Q: How does a small protein hold on to a site that combines an exposed strand edge, greasy side chains and scattered charges? The target is GDP-mannose pyrophosphatase from Betaproteobacteria, and the binder is a 67-residue minibinder.

Target: MSTATSGASRGCSPPKGLPVADEGKSADFSETSIDSEPVFDGVLLHVRRDTVLLPGGRRATREYIRHPGAAMIIAMPDPGTIVLERQFRFPLARHFIELPAGKIDPGEDALATARRELREECGYAARHWRHLATLHPCISYSDERIELYLAEGLTHVGDALDEDEFLEVMTVPLAQALDWVRDGTITEAKAVTGLLWAEKIRKGEW

Starting binder: MRYILHKRSGRTLQVFVVGPDPDLDYLFKNYDEDDERHSFDTLEEVKDFLKDNPDFASLLPIVNLLK

Co-folded model of the target and the binder:
């Protein structure tokens, strides 16, 4: 097809086609936004509703949340030990055990976010950083991405929690954290993913 | 296991669960020497300490989850 955007939606690169011929045949399931409106712009949630054109020409409604992205840190003081946080999450009215994480600020790259959040929440700097993955936790209704980092060589430099921020930090054996994953004590999806990833790294498998 | 309850000057509380002979110099590098730390060999000792020390009581839910 031509490179020109001849009335096509502004929303998407086409996903990778699967068949041999490159003509965007039946294997391309892209949807094209033909109308997009804000529905709610709150303190956290930025909700949109689009009318999209489906493959085959029918229309559908897609409601979704724009998100700035976040970084999450597997912070390991040594190869068998992991830093975790406990905090209250209002929508479920429960405390959760999580890995340190925070939203990417405007103009900030994900690594800078990871360094800032580890320091602000846990009081640590780290000498060694490695990007491990991009995770998409909510693909059916949000563009949220989580950039996952490994942090090693921790040194304490002092936290910067706001007076309205309440969390408790723990440093525990990775095996303890994995037992919590196994028994359902840890259910927060990105924490589960990160802890299992950390075990793969510890075993020398990843 | 060694259990360490740590209170930074001011308010921040932490729990460390580490092996029996931790490298304390590494673990607490750059922490203030005025920080309050209590070290225990068993969870029972930790729980007893928490009953008697309200400044640390917010750690009880974490401690109750440890095996």
């Amino acid at each position: 097809m031509s490179t020109a955007t001849s009335g096509a939606s502004r929303g998407c690169s086409p996903p990778k086609g699967l068949p041999v011929a490159d003509e965007g045949k039946s294997a391309d399931f892209s949807e094209t936004s033909i109308d997009s409106e804000p529905v709610f712009d709150g303190v956290l949630l930025h909700v949109r509703r689009d009318t999209v054109l489906l493959p085959g020409g029918r229309r559908a409604t897609r409601e979704y949340i724009r998100h700035p992205g976040a970084a999450m840190i597997i912070a390991m003081p040594d190869p068998g030990t992991i830093v975790l946080e406990r905090q209250f999450r209002f929508p479920l009215a429960r405390h959760f055990i999580e890995l340190p994480a925070g939203k990417i600020d405007p103009g900030e790259d994900a690594l800078a976010t990871a360094r800032r959040e580890l320091r602000e929440e846990c009081g640590y700097a780290a000498r060694h950083w490695r990007h491990l993955a991009t995770l998409h936790p909510c693909i059916s209704y949000s563009d949220e991405r989580i950039e996952l980092y490994l942090a090693e060589g921790l040194t304490h430099v002092g936290d910067a929690l706001d007076e309205d921020e309440f969390l408790e930090v723990m440093t525990v054996p990775l095996a303890q954290a994995l037992d919590w994953v196994r028994d359902g004590t840890i259910t927060e999806a990105k924490a589960v993913t990160g802890l299992l990833w950390a075990e793969k790294i510890r075993k020398g498998e990843w | 296991m060694r259990y360490i309850l740590h209170k930074r000057s001011g308010r921040t509380l932490q729990v460390f669960v580490v092996g029996p002979d931790p490298d304390l110099d590494y673990l607490f590098k750059n922490y203030d020497e005025d920080d309050e730390r209590h070290s225990f060999d068993t969870l029972e000792e930790v729980k007893d300490f928490l009953k008697d020390n309200p400044d640390f009581a917010s750690l009880l839910p974490i401690v109750n989850l440890l095996k």

A: It has to replace the water around polar groups with hydrogen bonds while covering nonpolar surface. The starting binder pairs the backbone of its second strand with target Val169 and Thr171, and lays its second helix across target Arg86, Met170 and Trp180. Every structure and every verdict on binding here comes from computation, not measurement.

Q: What happens to predicted affinity with R8D and L66T?

A: It falls, so the starting design remains the baseline. Binder Arg8 forms a salt bridge with target Asp159, and binder Leu66 rests on target Gln176 and Trp180. The mutant cannot be placed reliably. Charge repulsion and lost hydrophobic cover are both plausible causes.

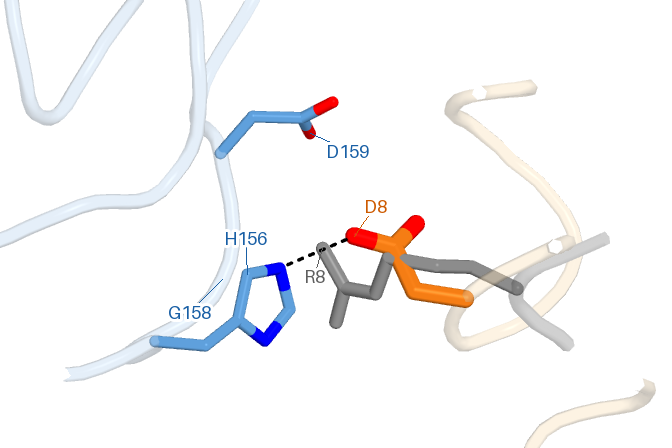
R8D beside target His156, Gly158 and Asp159, with the old side chain gray, the new one orange and target residues blue. In every panel, a dashed line is a polar contact in that particular model; the discussion ignores those that don't recur across predictions.

Q: Do Y26W, L59K and K67Q weaken or strengthen the grip?

A: They weaken the predicted grip and are dropped. In the baseline, binder Tyr26 grazes target Pro77, Gly153 and Leu154, binder Leu59 grazes target Glu168, and binder Lys67 makes a backbone hydrogen bond to target Gln176. With no dependable pose for the mutant, the cause stays open.

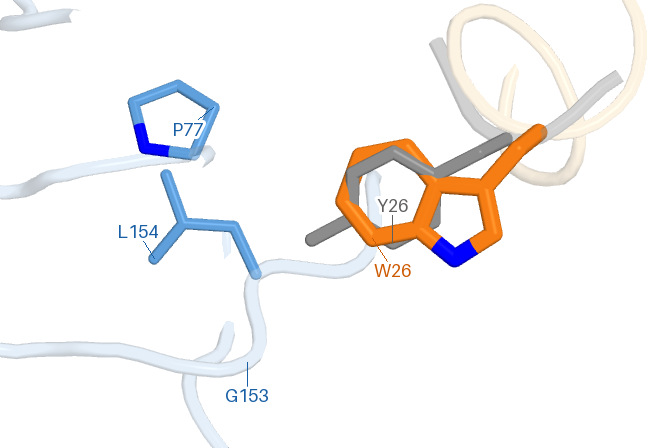
Y26W, laid onto the earlier pose, near target Pro77, Gly153 and Leu154.

Q: Where does the P22V and L66F mutant stand against the baseline?

A: Ahead in predicted binding, so it becomes the baseline. Binder Phe66 keeps leucine's contacts and also reaches target Val172, while binder Val22 only brushes target Asp78. The ring may fill this largely nonpolar patch better, though neither mutation is tested alone.

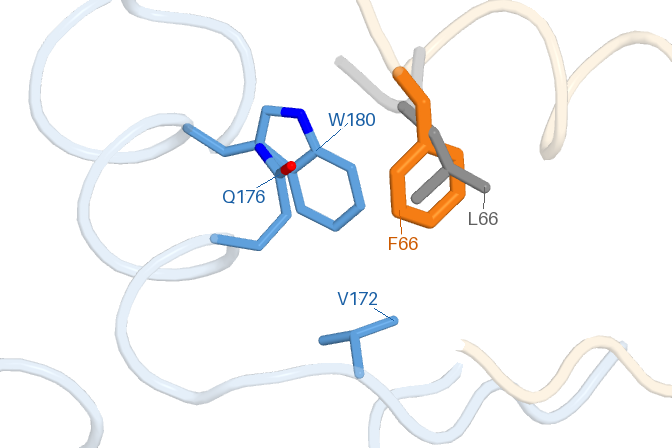
L66F with target Val172, Gln176 and Trp180.

Q: Is L13P likely to reinforce the interaction?

A: Yes, the prediction improves, and Pro13 is kept. Contacts do not explain it: binder Leu13 skims target Glu168 and Val169, and proline touches nothing consistently. It may stiffen the loop leading into the binder's second strand.

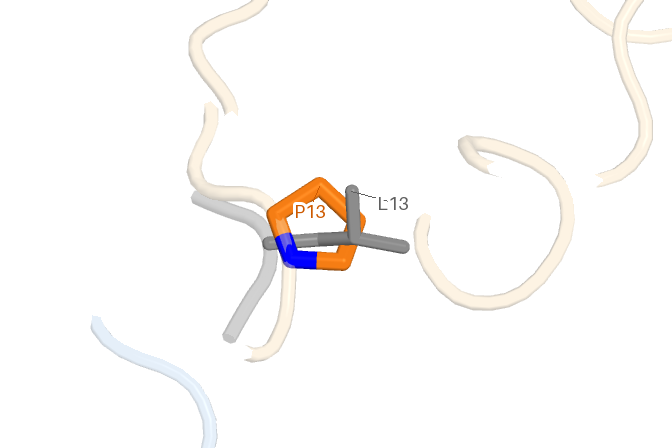
L13P, with no target residue close enough to draw.

Q: Are T12N, Y26E and Y31L harmful or helpful?

A: Helpful, by the prediction, and all are carried forward. Binder Asn12 exchanges threonine's contact with target Glu168 for a hydrogen bond to the backbone of target Leu167. Binder Leu31 gives up tyrosine's hydrogen bond to target Tyr124 but covers target Val157 as well as His156. Binder Glu26 stays peripheral, while binder Gln14 gains hydrogen bonds to target His156 and the Cys122 backbone. The benefit may be shared among these changes.

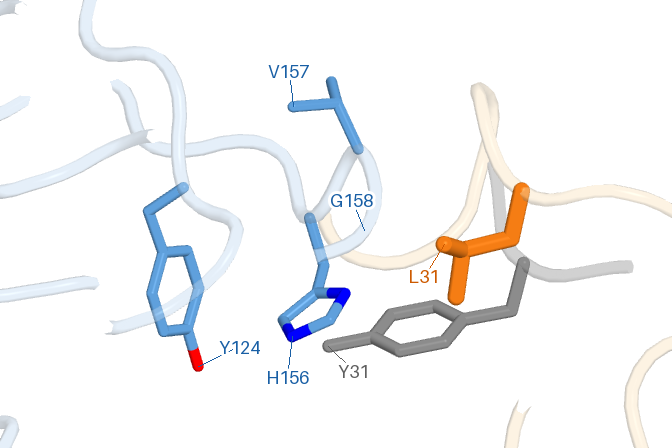
Y31L with target Tyr124, His156, Val157 and Gly158.

Q: How does predicted affinity respond to L27R and L31K?

A: It falls sharply, and the baseline stays. Binder Leu27 lies against target Tyr124 and Leu154 and pairs its backbone with target His156, which binder Leu31 also covers. The mutant has no convincing pose, perhaps because charged side chains are costly to strip of water here.

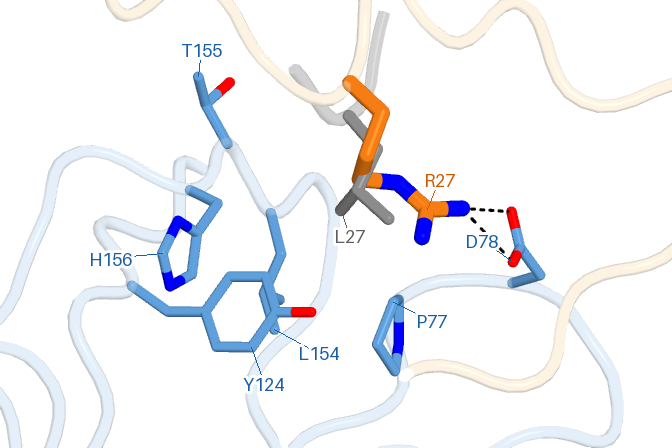
L27R with target Pro77, Asp78, Tyr124, Leu154, Thr155 and His156.

Q: Do R8M and Q14M loosen or tighten the hold?

A: They loosen the modelled hold greatly and are discarded. Both methionines still touch the target, but the hydrogen bonds from binder Gln14 to target Cys122 and His156 vanish, as does the contact of binder Phe16 with that histidine. Nonpolar contact seems a poor substitute for these polar links.

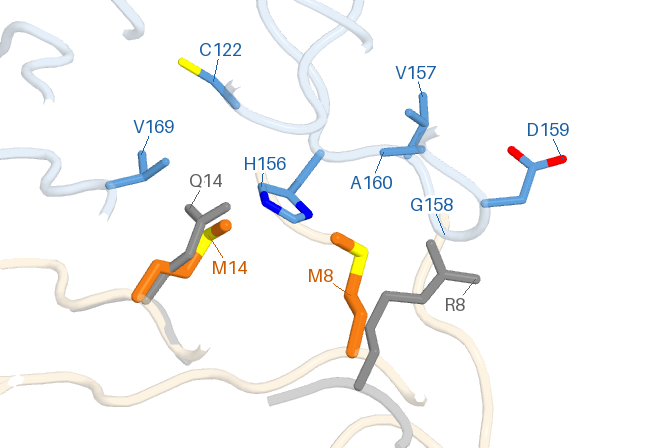
Q14M and R8M with target Cys122, His156, Gly158, Asp159 and Val169.

Q: Where do N12T, P13L and L31E leave the binder?

A: Far behind the baseline in predicted binding, so none is kept. Binder Thr12 bonds to target Asp159 instead of Leu167, binder Glu31 loses leucine's contacts with target His156 and Val157, and the favorable proline is undone. Any of these could contribute.

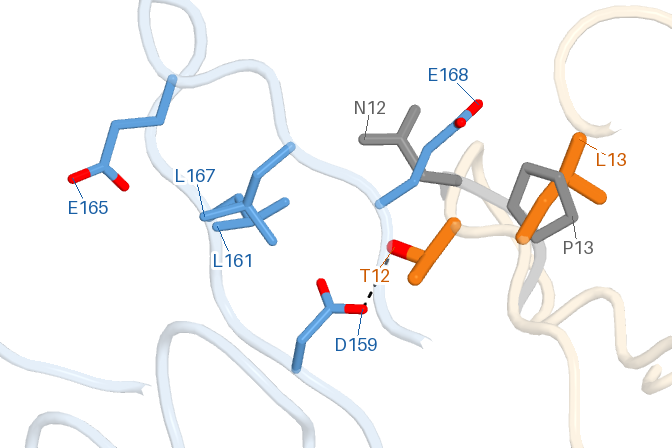
N12T and P13L with target Asp159, Leu161, Glu165, Leu167 and Glu168.

Q: Should V15T reinforce the interaction?

A: No, it is predicted to undermine it severely, so binder Val15 stays. Threonine preserves the backbone pairing with target Val169 and Thr171 but loses contact with target Met170. The two side chains are similar in shape, which suggests that a hydroxyl in place of a methyl is poorly tolerated here.

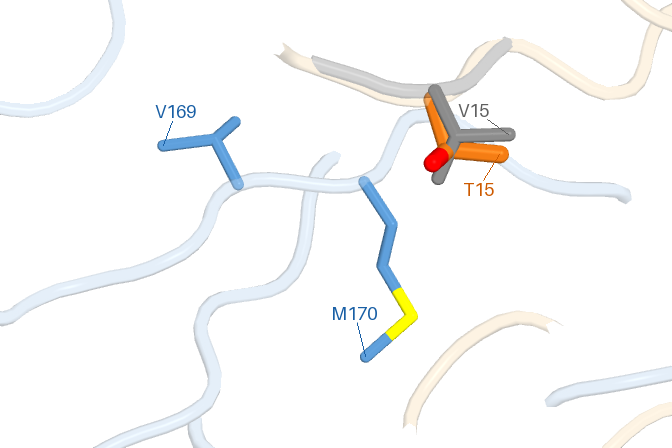
V15T with target Val169 and Met170.

Q: Do V17L and F66V hurt or help?

A: Neither, apparently: predicted binding is about level, and the baseline is retained. Binder Val66 keeps only target Trp180 among the ring's partners, while binder Leu17 shifts from target Pro173 to Val172. Binder Phe28 and Lys67 also gain contacts, so gains may offset losses.

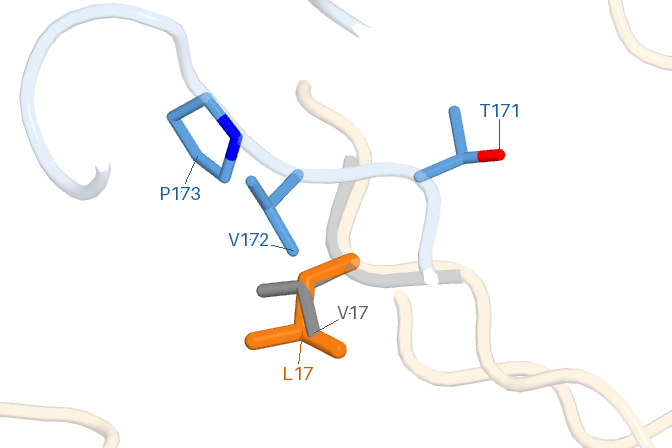
V17L with target Thr171, Val172 and Pro173.

Q: Describe the change in predicted affinity with L59N.

A: It drops steeply, and binder Leu59 stays. Either side chain only grazes target Glu168, so direct contact explains little. The pose shifts, however, and binder Asn12 loses its bond to target Leu167. Leucine may support the binder's second helix, a role that suits asparagine poorly.

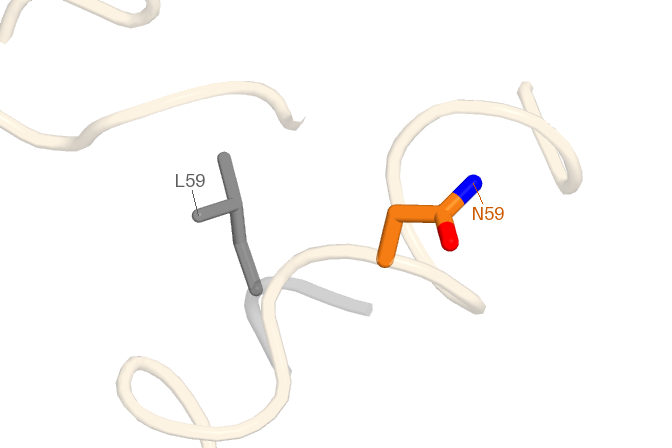
L59N, with the old binder laid onto the new pose and no target residue near enough to draw.

Q: Is the grip weaker or stronger with E26N and F66H?

A: Much weaker in the prediction, so the baseline holds. Binder Glu26 makes only glancing contacts, whereas binder Phe66 covers target Val172, Gln176 and Trp180. Histidine may be too polar for that patch, but the mutant yields no trustworthy pose and the two mutations cannot be separated.

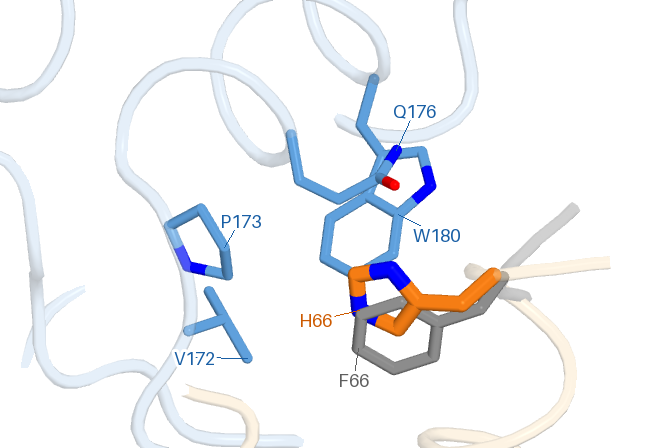
F66H, laid onto the earlier pose, with target Val172, Pro173, Gln176 and Trp180.

Q: How does the N12R and K29L mutant compare?

A: It moves ahead in predicted binding and becomes the baseline. Binder Arg12 trades the bond to target Leu167 for contact with target Phe166. Binder Leu29 keeps lysine's contact with target Thr155, adds Val157 and pairs its backbone with His156. Binder Arg8 also gains hydrogen bonds to that histidine. A closer fit along this stretch may account for the gain.

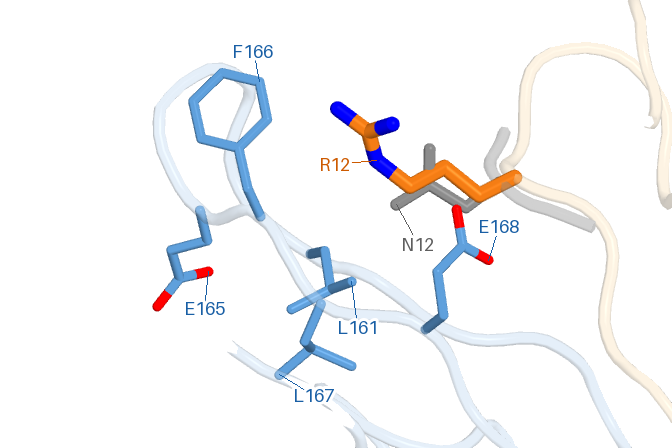
N12R with target Leu161, Glu165, Phe166, Leu167 and Glu168.

Q: Are N30I, I62W and F66S likely to reinforce binding?

A: No, they are expected to undermine it badly and are dropped. Binder Asn30 bonds to the backbone of target Val157, and binder Ile62 fits against target Arg86, Glu168 and Met170. No reliable pose emerges for the mutant. A lost hydrogen bond, crowding by tryptophan and removal of the Phe66 ring could each matter.

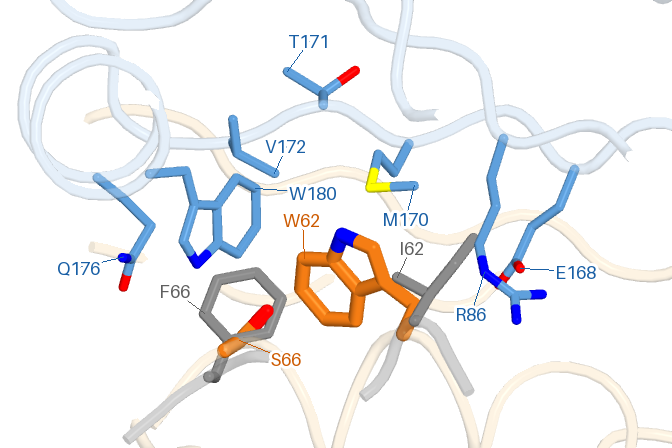
I62W and F66S with target Arg86, Glu168, Met170, Val172, Gln176 and Trp180.

Q: Is F28Y with F66L harmful or helpful?

A: Very harmful to predicted binding, so neither is kept. Binder Tyr28 only skims target His156, where phenylalanine sits closely, and binder Leu66 no longer reaches target Val172. Binder Arg8 also loses contacts with target His156 and Val157. Both regions appear to loosen.

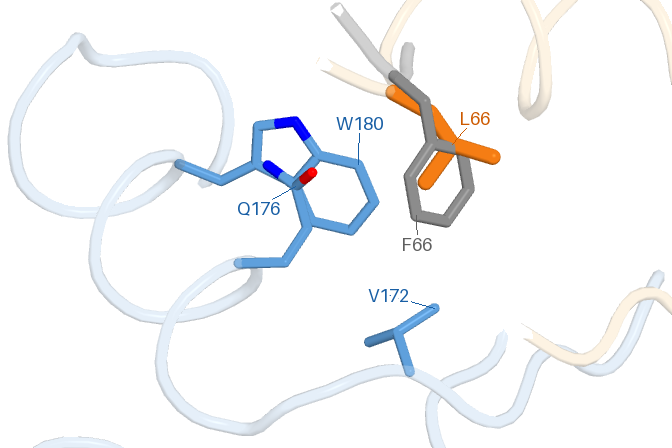
F66L with target Val172, Gln176 and Trp180.

Q: Which design is best overall?

A: The one carrying T12R, L13P, P22V, Y26E, K29L, Y31L and L66F. Its predicted binding is far better than the start's, and its interface is modelled with confidence.

Final binder: MRYILHKRSGRRPQVFVVGPDVDLDELFLNLDEDDERHSFDTLEEVKDFLKDNPDFASLLPIVNLFK

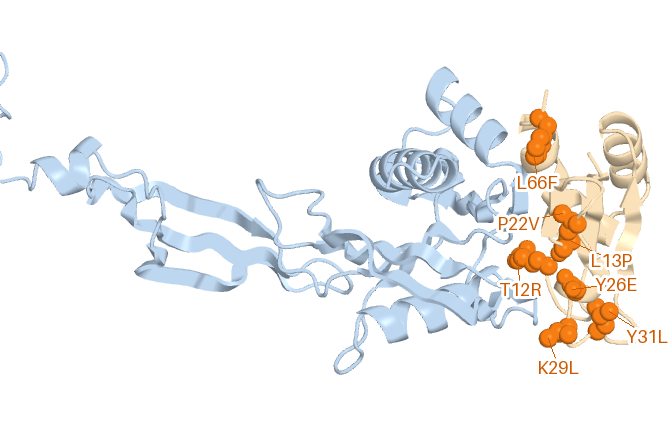
The final complex, with the target pale blue, the binder pale orange and side chains that differ from the start as orange spheres.

Q: What does this target want from a binder?

A: The predictions favor backbone pairing flanked by nonpolar side chains. Binder Val15 and Val17 pair with the target strand at Val169 and Thr171. Binder Leu27 and Leu29 pair with target His156, which also takes hydrogen bonds from binder Arg8 and Gln14 and aromatic cover from binder Phe16 and Phe28. Binder Ile62, Leu65 and Phe66 cover the surface from target Met170 to Trp180. Position 66 fares best with phenylalanine, although valine is tolerated alongside V17L. Binder Pro13 and Leu59 are favored despite little direct contact.

The predictions argue against threonine at binder position 15 and polar side chains at 59. Less certainly, since the mutations come in combinations, they also argue against charges at 27 and 31, polar residues at 66, and giving up the hydrogen bonding at 8 and 14.